The target is a DUF6916 domain-containing protein from Alphaproteobacteria.

Target sequence: MLLLKPEDFEAWVGKQVRVATIPHAVEVTLVEVKRANYVHDLRDPFSLFFESPLGVSLIDGNYEFDCGKGGPHVIAITQLKPQGDRRVYQAVFN

Starting nanobody, numbered sequentially along the chain: QVQLQESGGGLVQAGGSLRLSCAASGSDSRITVYGWYRQAPGKQREFVAISVDGYTNHAGSVKGRFTISRDNAKNTVYLQMNSLEPEDTAVYYCNVGRKLRNYWGQGTQVTVSA

The predicted pose of the binder on its target:
């Protein structure tokens, strides 16, 4: 079973990431890899935060993201409250 | 089109267990991505767990207590929920990824009493 780690995503911070969707793929930006302040089982818990312009919207669910070592990966996201003119998404890993 | 039917919700005392099921139908090929989300009253929907060929992942608040599993022959995903707490009270939704689309069930209520 593949264990995704925060180190696997660090090189993509600040870069546009293709997300497979229909009818066409969309692009979001990976803006942060945020590690938790406590140690857990096999990996440190972490979150990925993505942003998009308001004209791009990913509803909650799972999508194939072309980022991270060994990608693309199917990642589950939740859309958070927008920040100004950007939509924000979080993926939580534990 | 994929159709999803959740079952297994209900009322349980804190410390108890429930097993949720979600059967998928209407797909001619194998489903490889299953997930669970939940939404408590007055709160934003949140991720609970995902099962993909090759890995699983859980939200931090449920890791160690909830386990996602699947039966590929039945196109069914499960969520074993142990050590339930009142904070786990929510409508639980199963989710399936297929051919770049997300499909959602109608939800099943889980209520955990103190």
């Amino acid at each position: 079973m593949l264990l995704l780690k925060p180190e696997d995503f660090e090189a993509w911070v600040g870069k546009q990431v293709r997300v497979a969707t229909i009818p066409h793929a969309v692009e979001v930006t990976l803006v942060e890899v945020k590690r938790a302040n406590y140690v857990h089982d096999l990996r440190d818990p972490f979150s990925l935060f993505f942003e998009s312009p308001l004209g791009v919207s990913l509803i909650d669910g799972n999508y194939e993201f072309d980022c991270g070592k060994g990608g693309p990966h199917v990642i589950a996201i939740t859309q958070l409250k927008p920040q100004g003119d950007r939509r924000v998404y979080q993926a939580v890993f534990n | 089109q994929v159709q999803l039917q959740e079952s297994g919700g209900g009322l349980v005392q804190a410390g108890g267990s429930l097993r949720l099921s979600c059967a998928a139908s209407g797909s001619d090929s194998r489903i490889t991505v299953y997930g669970w989300y939940r939404q408590a009253p007055g709160k934003q929907r949140e991720f609970v767990a995902i099962s993909v060929d090759g890995y699983t992942n859980h939200a931090g608040s449920v890791k160690g207590r909830f386990t996602i599993s699947r039966d590929n022959a039945k196109n069914t995903v499960y969520l074993q929920m142990n050590s339930l707490e009142p904070e786990d009270t929510a409508v639980y939704y199963c989710n399936v990824g297929r051919k770049l689309r997300n499909y959602w069930g109608q939800g099943t209520q889980v209520t955990v009493s103190a």

Every structure and effect described here was predicted, and no binding measurements were involved.

The first step took the starting design as the template and introduced p.Val33His + p.Asn102Leu, which gave a far inferior predicted binder. Val33 in CDR1 had rested against the target's Asn62 and Val74, while Asn102 in CDR3 had hydrogen-bonded to both the backbone and side chain of Asn62. Leucine's side chain cannot form such bonds. The mutant docked differently, with Leu102 against target Val13 and Val31 and His33 only grazing them.

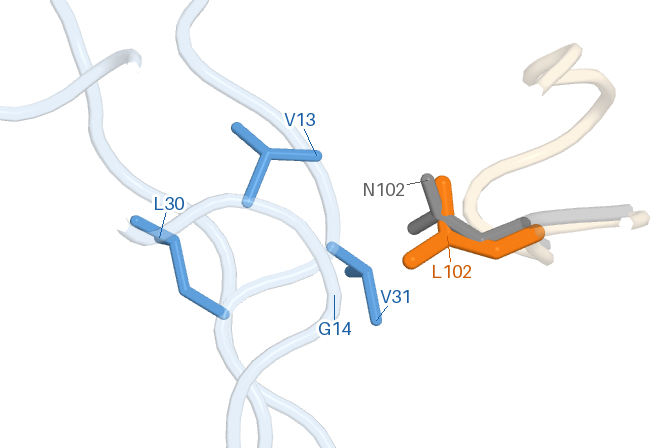
Position 102 in p.Asn102Leu, with the old binder laid onto the new pose, shows the old side chain in gray, the new one in orange and target Val13, Gly14, Leu30 and Val31 in blue. Throughout, dashed lines are the polar contacts of just the one model drawn; the text goes by what most predictions agree on, which may be fewer bonds.

The predicted effect of p.Gly54Phe + p.Thr56Trp on binding was strongly detrimental. Both CDR2 positions kept their contacts: a backbone-to-backbone hydrogen bond from 54 to target Leu2, and packing of 56 against target Met1. The aromatic rings found no new partners, but the contacts did not explain so large a drop.

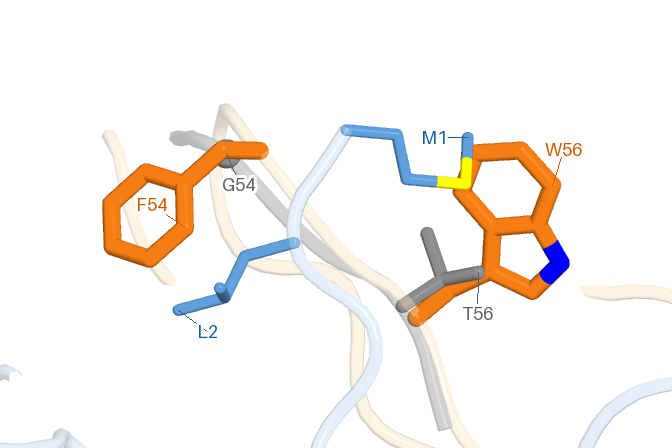
The mutations p.Gly54Phe + p.Thr56Trp are shown beside target Met1 and Leu2.

Predicted affinity after p.Asn57Met was sharply reduced. This CDR2 asparagine had hydrogen-bonded to target Arg43 and the backbone of Val92 and Asn94, while leaning on Phe93. The methionine variant could not be placed reliably on the target, probably because a greasy side chain could not replace the amide's bonds.

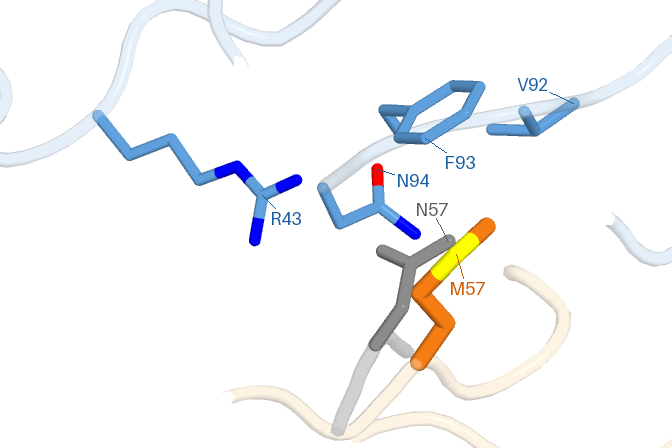
The p.Asn57Met site is shown with target Arg43, Val92, Phe93 and Asn94.

With p.Asn102Ser, the modelled binder held the target much less firmly. No dependable binding mode emerged. Serine is polar but shorter than asparagine, and it presumably could not reproduce the packing and hydrogen bonds along the target strand at Gly61 and Asn62.

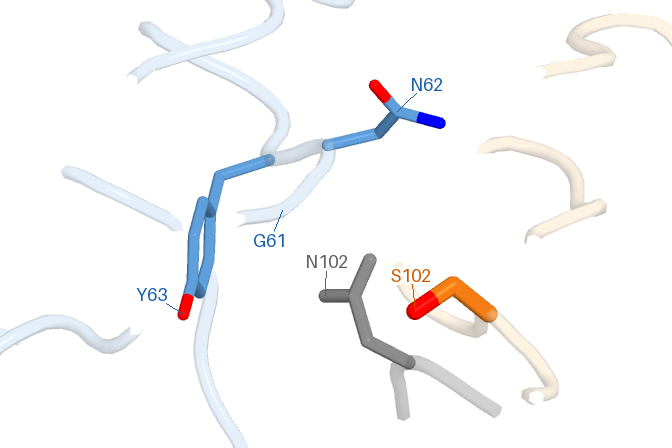
The p.Asn102Ser site is shown with target Gly61, Asn62 and Tyr63.

Relative to the template, p.Gly97Phe seemed to disfavor complex formation in the model. The CDR3 glycine had only brushed target Asn62, whereas phenylalanine lay against Asn62, Tyr63 and Val74. Meanwhile, binder Val33 lost touch with Asn62, and framework Arg45 lost its packing and salt bridge with target Asp60. The ring may have been too bulky to fit without shifting its neighbors.

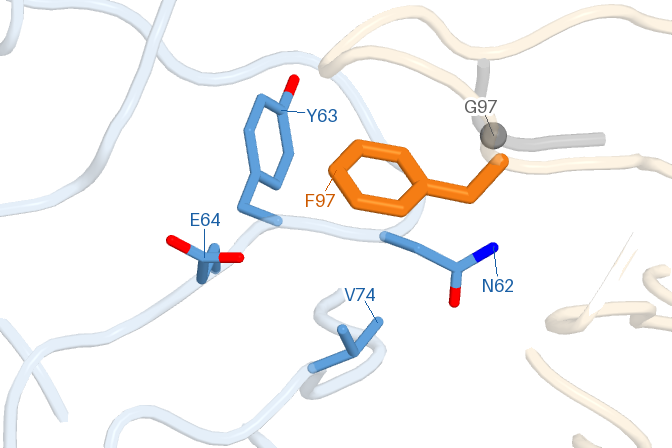
The mutation p.Gly97Phe is shown among target Asn62, Tyr63, Glu64 and Val74.

With p.Val52Ile + p.Gly97Asp installed, the nanobody was predicted to be a far inferior binder. Val52 in CDR2 had sat against target Val74, and the mutant's placement was too uncertain to assign new contacts. Either crowding by isoleucine or burial of the aspartate's charge could have been responsible.

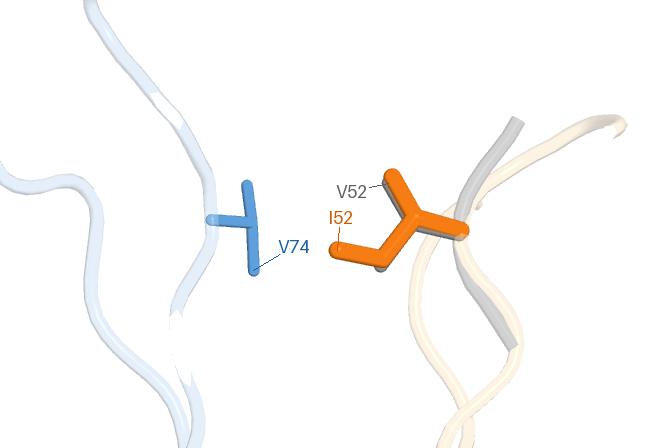
The p.Val52Ile site, with the variant laid onto the template's pose, is shown beside target Val74.

The computed effect of p.Asn57His + p.Asn102Asp was severely detrimental. No credible complex formed in the model. Both replacements were polar, but histidine changes the reach and geometry of the bonding atoms, and aspartate lacks the amide's hydrogen-bond donor. Polarity alone apparently did not suffice, though the two effects could not be separated.

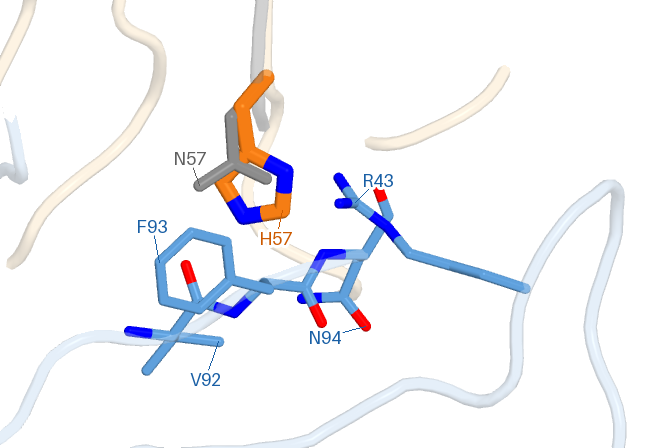
The p.Asn57His site, overlaid on the template's pose, is shown with target Arg43, Val92, Phe93 and Asn94.

Expected affinity after p.Tyr55Leu + p.Gly97Asn fell steeply. Tyr55 in CDR2 had nestled against target Leu2 and Leu4 and hydrogen-bonded to the Val74 backbone, while leucine reached only Met1 and Leu2. Asn97 bonded to the backbone of target Asn62, and binder Ile50 gained contact with that residue, but binder Asn102 lost its packing and side-chain bond there. The new contacts apparently did not make up for the lost ones.

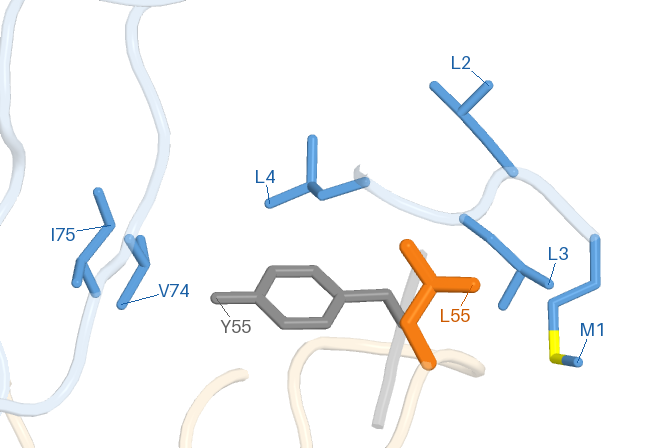
The mutation p.Tyr55Leu is shown with target Met1 to Leu4, Val74 and Ile75.

With p.Val52Ile + p.Asn57Leu, the binder was predicted to hold the target far less firmly. Its position on the target was unresolved. Leucine is close to asparagine in size but cannot hydrogen-bond to the target backbone at Val92 and Asn94. That was a plausible cause, although isoleucine beside target Val74 may have contributed.

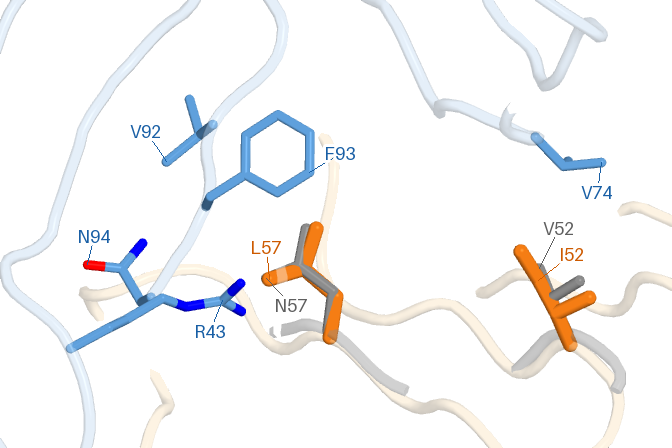
The mutations p.Val52Ile + p.Asn57Leu, overlaid on the template's pose, are shown with target Arg43, Val74 and Val92 to Asn94.

Compared with the template, p.Val33Gln + p.Ile50Gln strongly disfavored the predicted complex. Val33 had covered target Asn62 and Val74, and Ile50 in CDR2 had covered Ala76. With no trustworthy docking to inspect, a reasonable inference was that long polar side chains suited this largely nonpolar strand surface poorly.

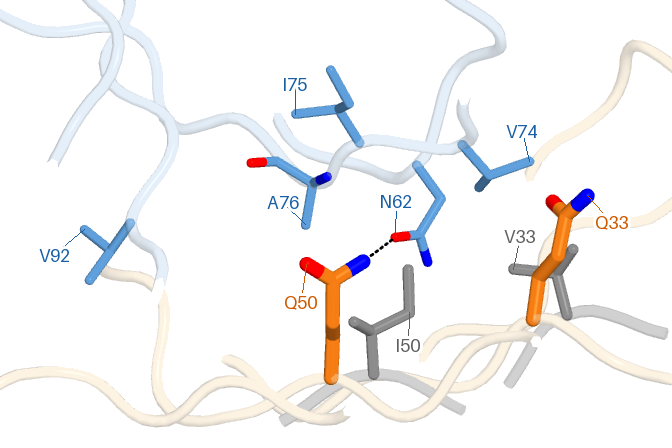
The mutations p.Val33Gln + p.Ile50Gln are shown with target Asn62, Val74, Ile75, Ala76 and Val92.

With p.Val52Thr + p.Leu100Lys installed, the nanobody was predicted to be a superior binder. Threonine, nearly the same shape as valine, stayed against target Val74. In CDR3, lysine kept leucine's contacts with target Ala20 and Ile22 and added Thr21, plausibly by laying its long hydrocarbon stem along that loop. Binder Tyr55 also gained contact with target Phe93. Neither mutation could be credited alone, and both went into the new template.

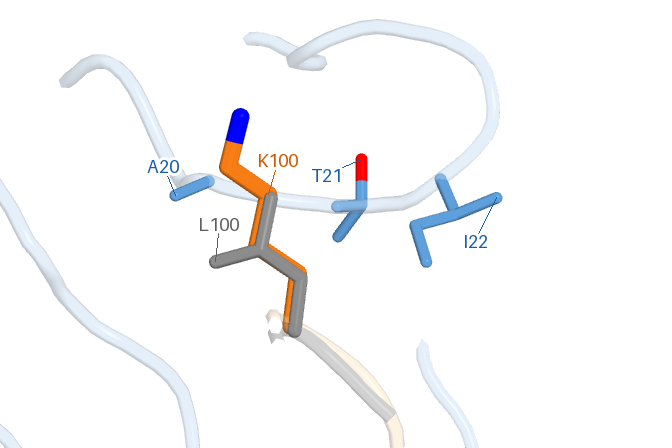
The mutation p.Leu100Lys is shown against target Ala20, Thr21 and Ile22.

The predicted effect of p.Tyr55Phe on binding was strongly detrimental. The variant had no well-defined placement, even though it kept the ring that had touched target Leu2, Leu4 and Phe93. Only the hydroxyl was removed, which suggested that its hydrogen bond to the target's Val74 backbone was an important anchor.

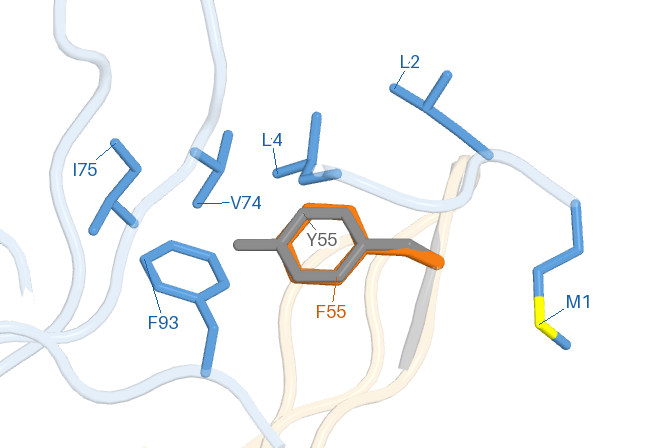
The p.Tyr55Phe site, overlaid on the template's pose, is shown with target Leu2, Leu4, Val74 and Phe93.

Computed affinity after p.Asn57Leu was greatly reduced. Again, the model settled on no reliable complex. This time leucine came without a change at 52, so it was sufficient to do the damage, most likely by removing the hydrogen bonds to the target's C-terminal backbone.

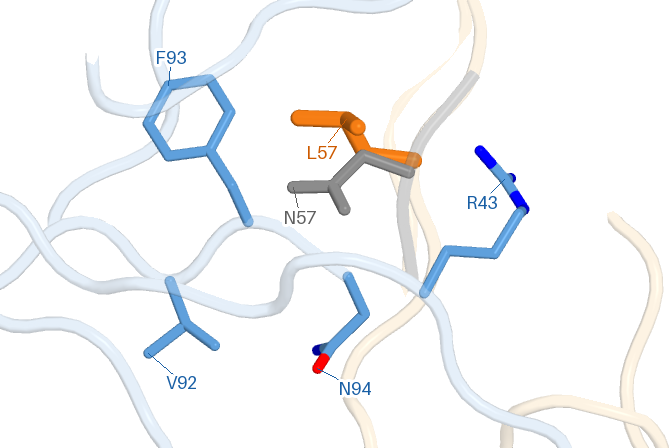
The p.Asn57Leu site is shown with target Arg43, Val92, Phe93 and Asn94.

With p.Ala59His + p.Lys100Val, the modelled binder held the target less firmly. Histidine in CDR2 pressed against target Val92, which alanine had only skimmed, and valine kept lysine's contacts with Ala20, Thr21 and Ile22. The losses lay in the framework, where Lys63 parted from target His40 and Trp104 from target Gly61. Either mutation might have nudged the binder out of position.

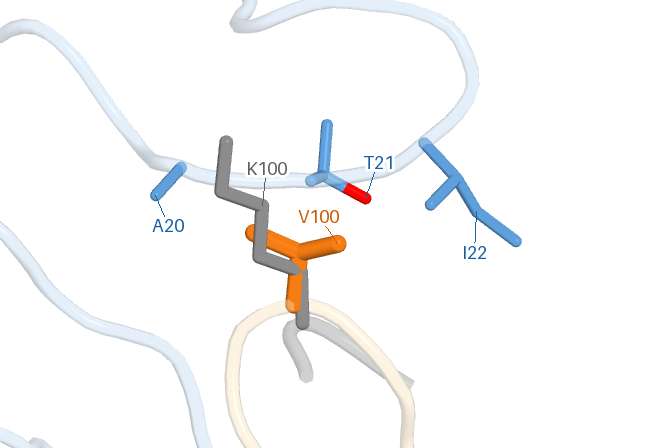
The mutation p.Lys100Val is shown against target Ala20, Thr21 and Ile22.

Relative to the template, p.Ile50Leu + p.Asn57Asp seemed to disfavor the computed complex heavily. The docking was too uncertain to read. Aspartate keeps asparagine's shape but cannot donate hydrogen bonds to backbone carbonyls, and leucine's different branching might have fitted target Ala76 poorly. Either could have been at fault.

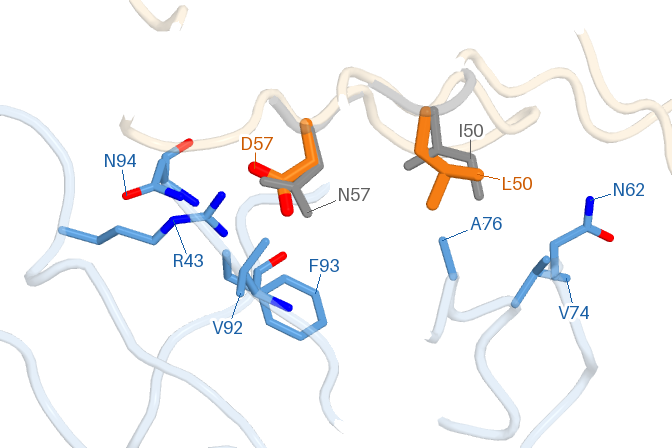
The mutations p.Ile50Leu + p.Asn57Asp, overlaid on the template's pose, are shown with target Arg43, Asn62, Ala76 and Val92 to Asn94.

With p.His58Tyr installed, the design was predicted to be a superior binder. This CDR2 position hydrogen-bonded to target Asn94 through its own backbone both before and after, so the contacts did not explain the gain. Tyrosine may have helped by supporting the binder's local structure. It was carried into the template.

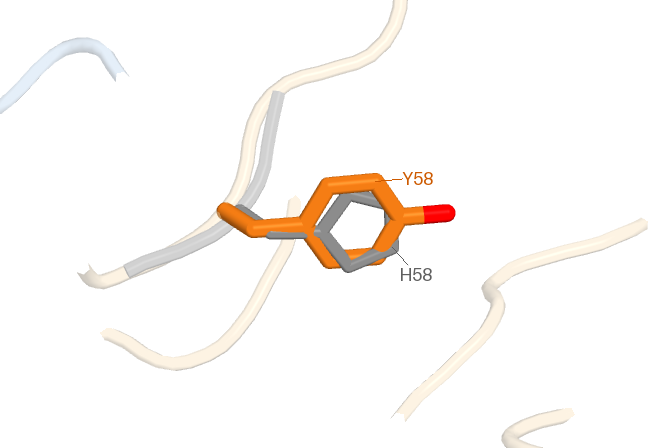
The p.His58Tyr site is shown with no target residue close enough to be drawn.

The predicted effect of p.Thr56Ile + p.Tyr58Phe on binding was about neutral. Position 56 swapped a faint contact with target Arg43 for an equally faint one with Met1. Phe58 kept the backbone bond to target Asn94, while binder Asn102 lost its packing against target Asn62. The hydroxyl at 58 therefore looked dispensable, unlike the one at 55. The template stayed as it was.

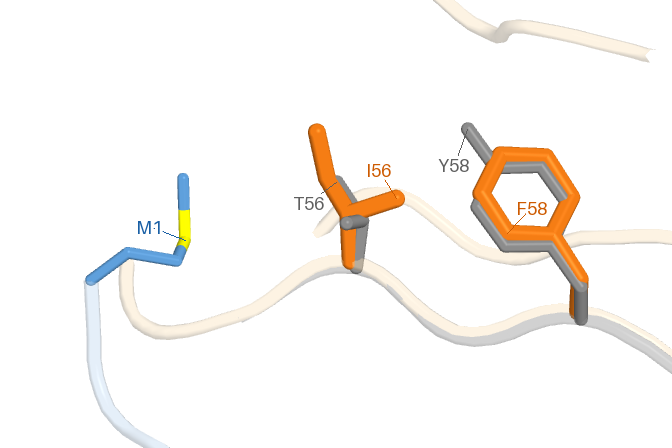
The mutations p.Thr56Ile + p.Tyr58Phe are shown with target Met1.

Predicted affinity after p.Gly54Asp + p.Gly97Leu improved. Asp54 kept the backbone bond to target Leu2 and now also leaned against it, while Leu97 filled space over target Asn62 and Val74. Binder Tyr37 gained a hydrogen bond to Asn62, and Ile50 gained packing there. In exchange, binder Val33 left Asn62, Tyr37 left target Asp60, and the salt bridge from Arg45 to Asp60 broke. That bridge had also broken with Phe97, so its loss alone probably did not explain the earlier setback. Both mutations joined the template, their separate shares unknown.

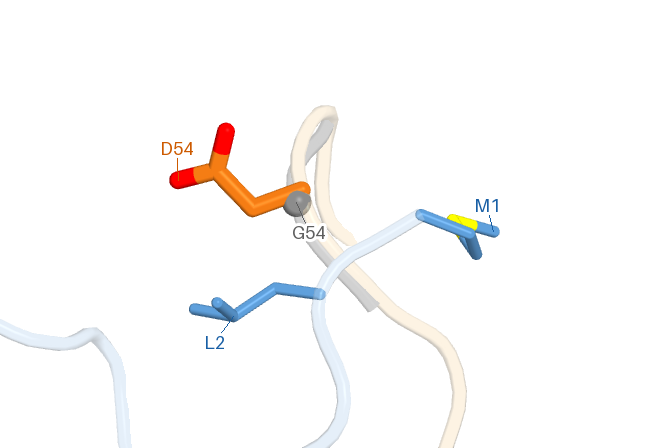
The mutation p.Gly54Asp is shown beside target Met1 and Leu2.

With p.Tyr34Asn + p.Leu97Phe, the binder was expected to hold the target much less firmly. Position 34 in CDR1 had no stable target contact in either form. Phe97 added target Tyr63, and binder Thr56 and Asn102 regained packing against Met1 and Asn62, respectively. However, binder Tyr37 lost its bond to Asn62, Thr52 left target Val74, and Lys100 left target Thr21. The ring again seemed too bulky, though removing Tyr34 could also have unsettled the nanobody itself.

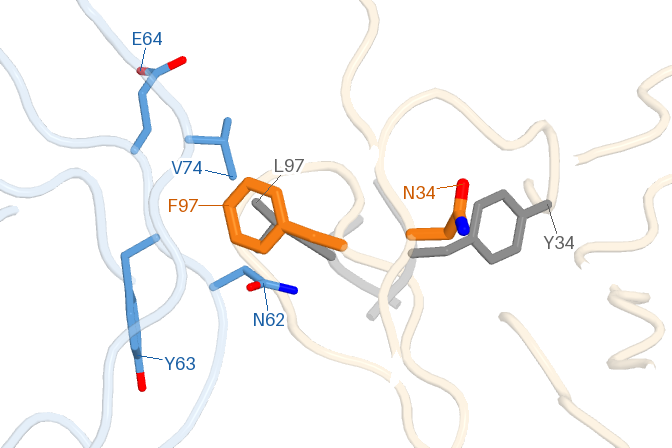
The mutations p.Tyr34Asn + p.Leu97Phe are shown with target Asn62, Tyr63, Glu64 and Val74.

The best design overall carried p.Val52Thr + p.Gly54Asp + p.His58Tyr + p.Gly97Leu + p.Leu100Lys. It was predicted to bind far better than the starting nanobody, with a confidently modelled interface.

Final sequence: QVQLQESGGGLVQAGGSLRLSCAASGSDSRITVYGWYRQAPGKQREFVAISTDDYTNYAGSVKGRFTISRDNAKNTVYLQMNSLEPEDTAVYYCNVLRKKRNYWGQGTQVTVSA

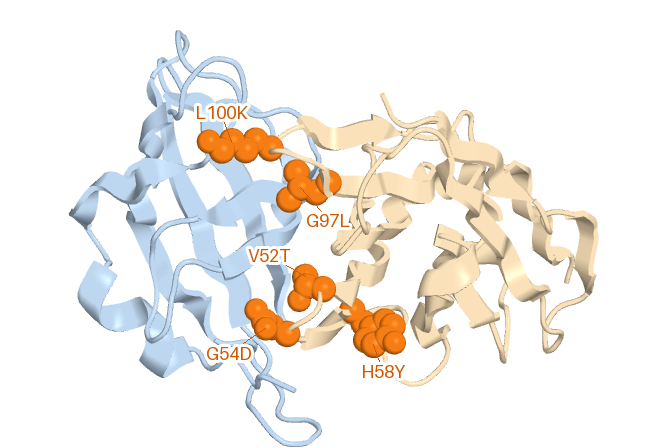
The whole final complex is shown with the target in pale blue, the binder in pale orange and the side chains that differ from the start as orange spheres.

Taken together, the predictions favored a binder that hydrogen-bonded precisely to the target's exposed backbone. Binder Tyr55 needed its hydroxyl for Val74, Asn57 its amide for Val92 and Asn94, and Asn102 its amide for Asn62. Every variant that replaced one of these fared far worse. The untested framework also carried part of the interface, with Tyr37 bonding to target Gly61, Asn62 and Ile77, Gln44 to Gln79, and Lys63 to Asn94, while Phe47 covered Ala76 and Val92, and Trp104 covered Asp60 and Gly61.

Around target Asn62 and Val74, the predictions favored modest aliphatic or similarly shaped side chains: Val33, Ile50, Thr52 and Leu97. At the edges, they favored Asp54 beside target Leu2, Lys100 along Ala20 to Ile22, and tyrosine or phenylalanine at 58, although only Tyr58 was isolated as a gain. The changes to avoid were replacements of the hydrogen-bonding anchors and phenylalanine at 97, along with, on the weaker evidence of paired mutations, bulky rings at 54 and 56, isoleucine at 52, and glutamines at 33 and 50.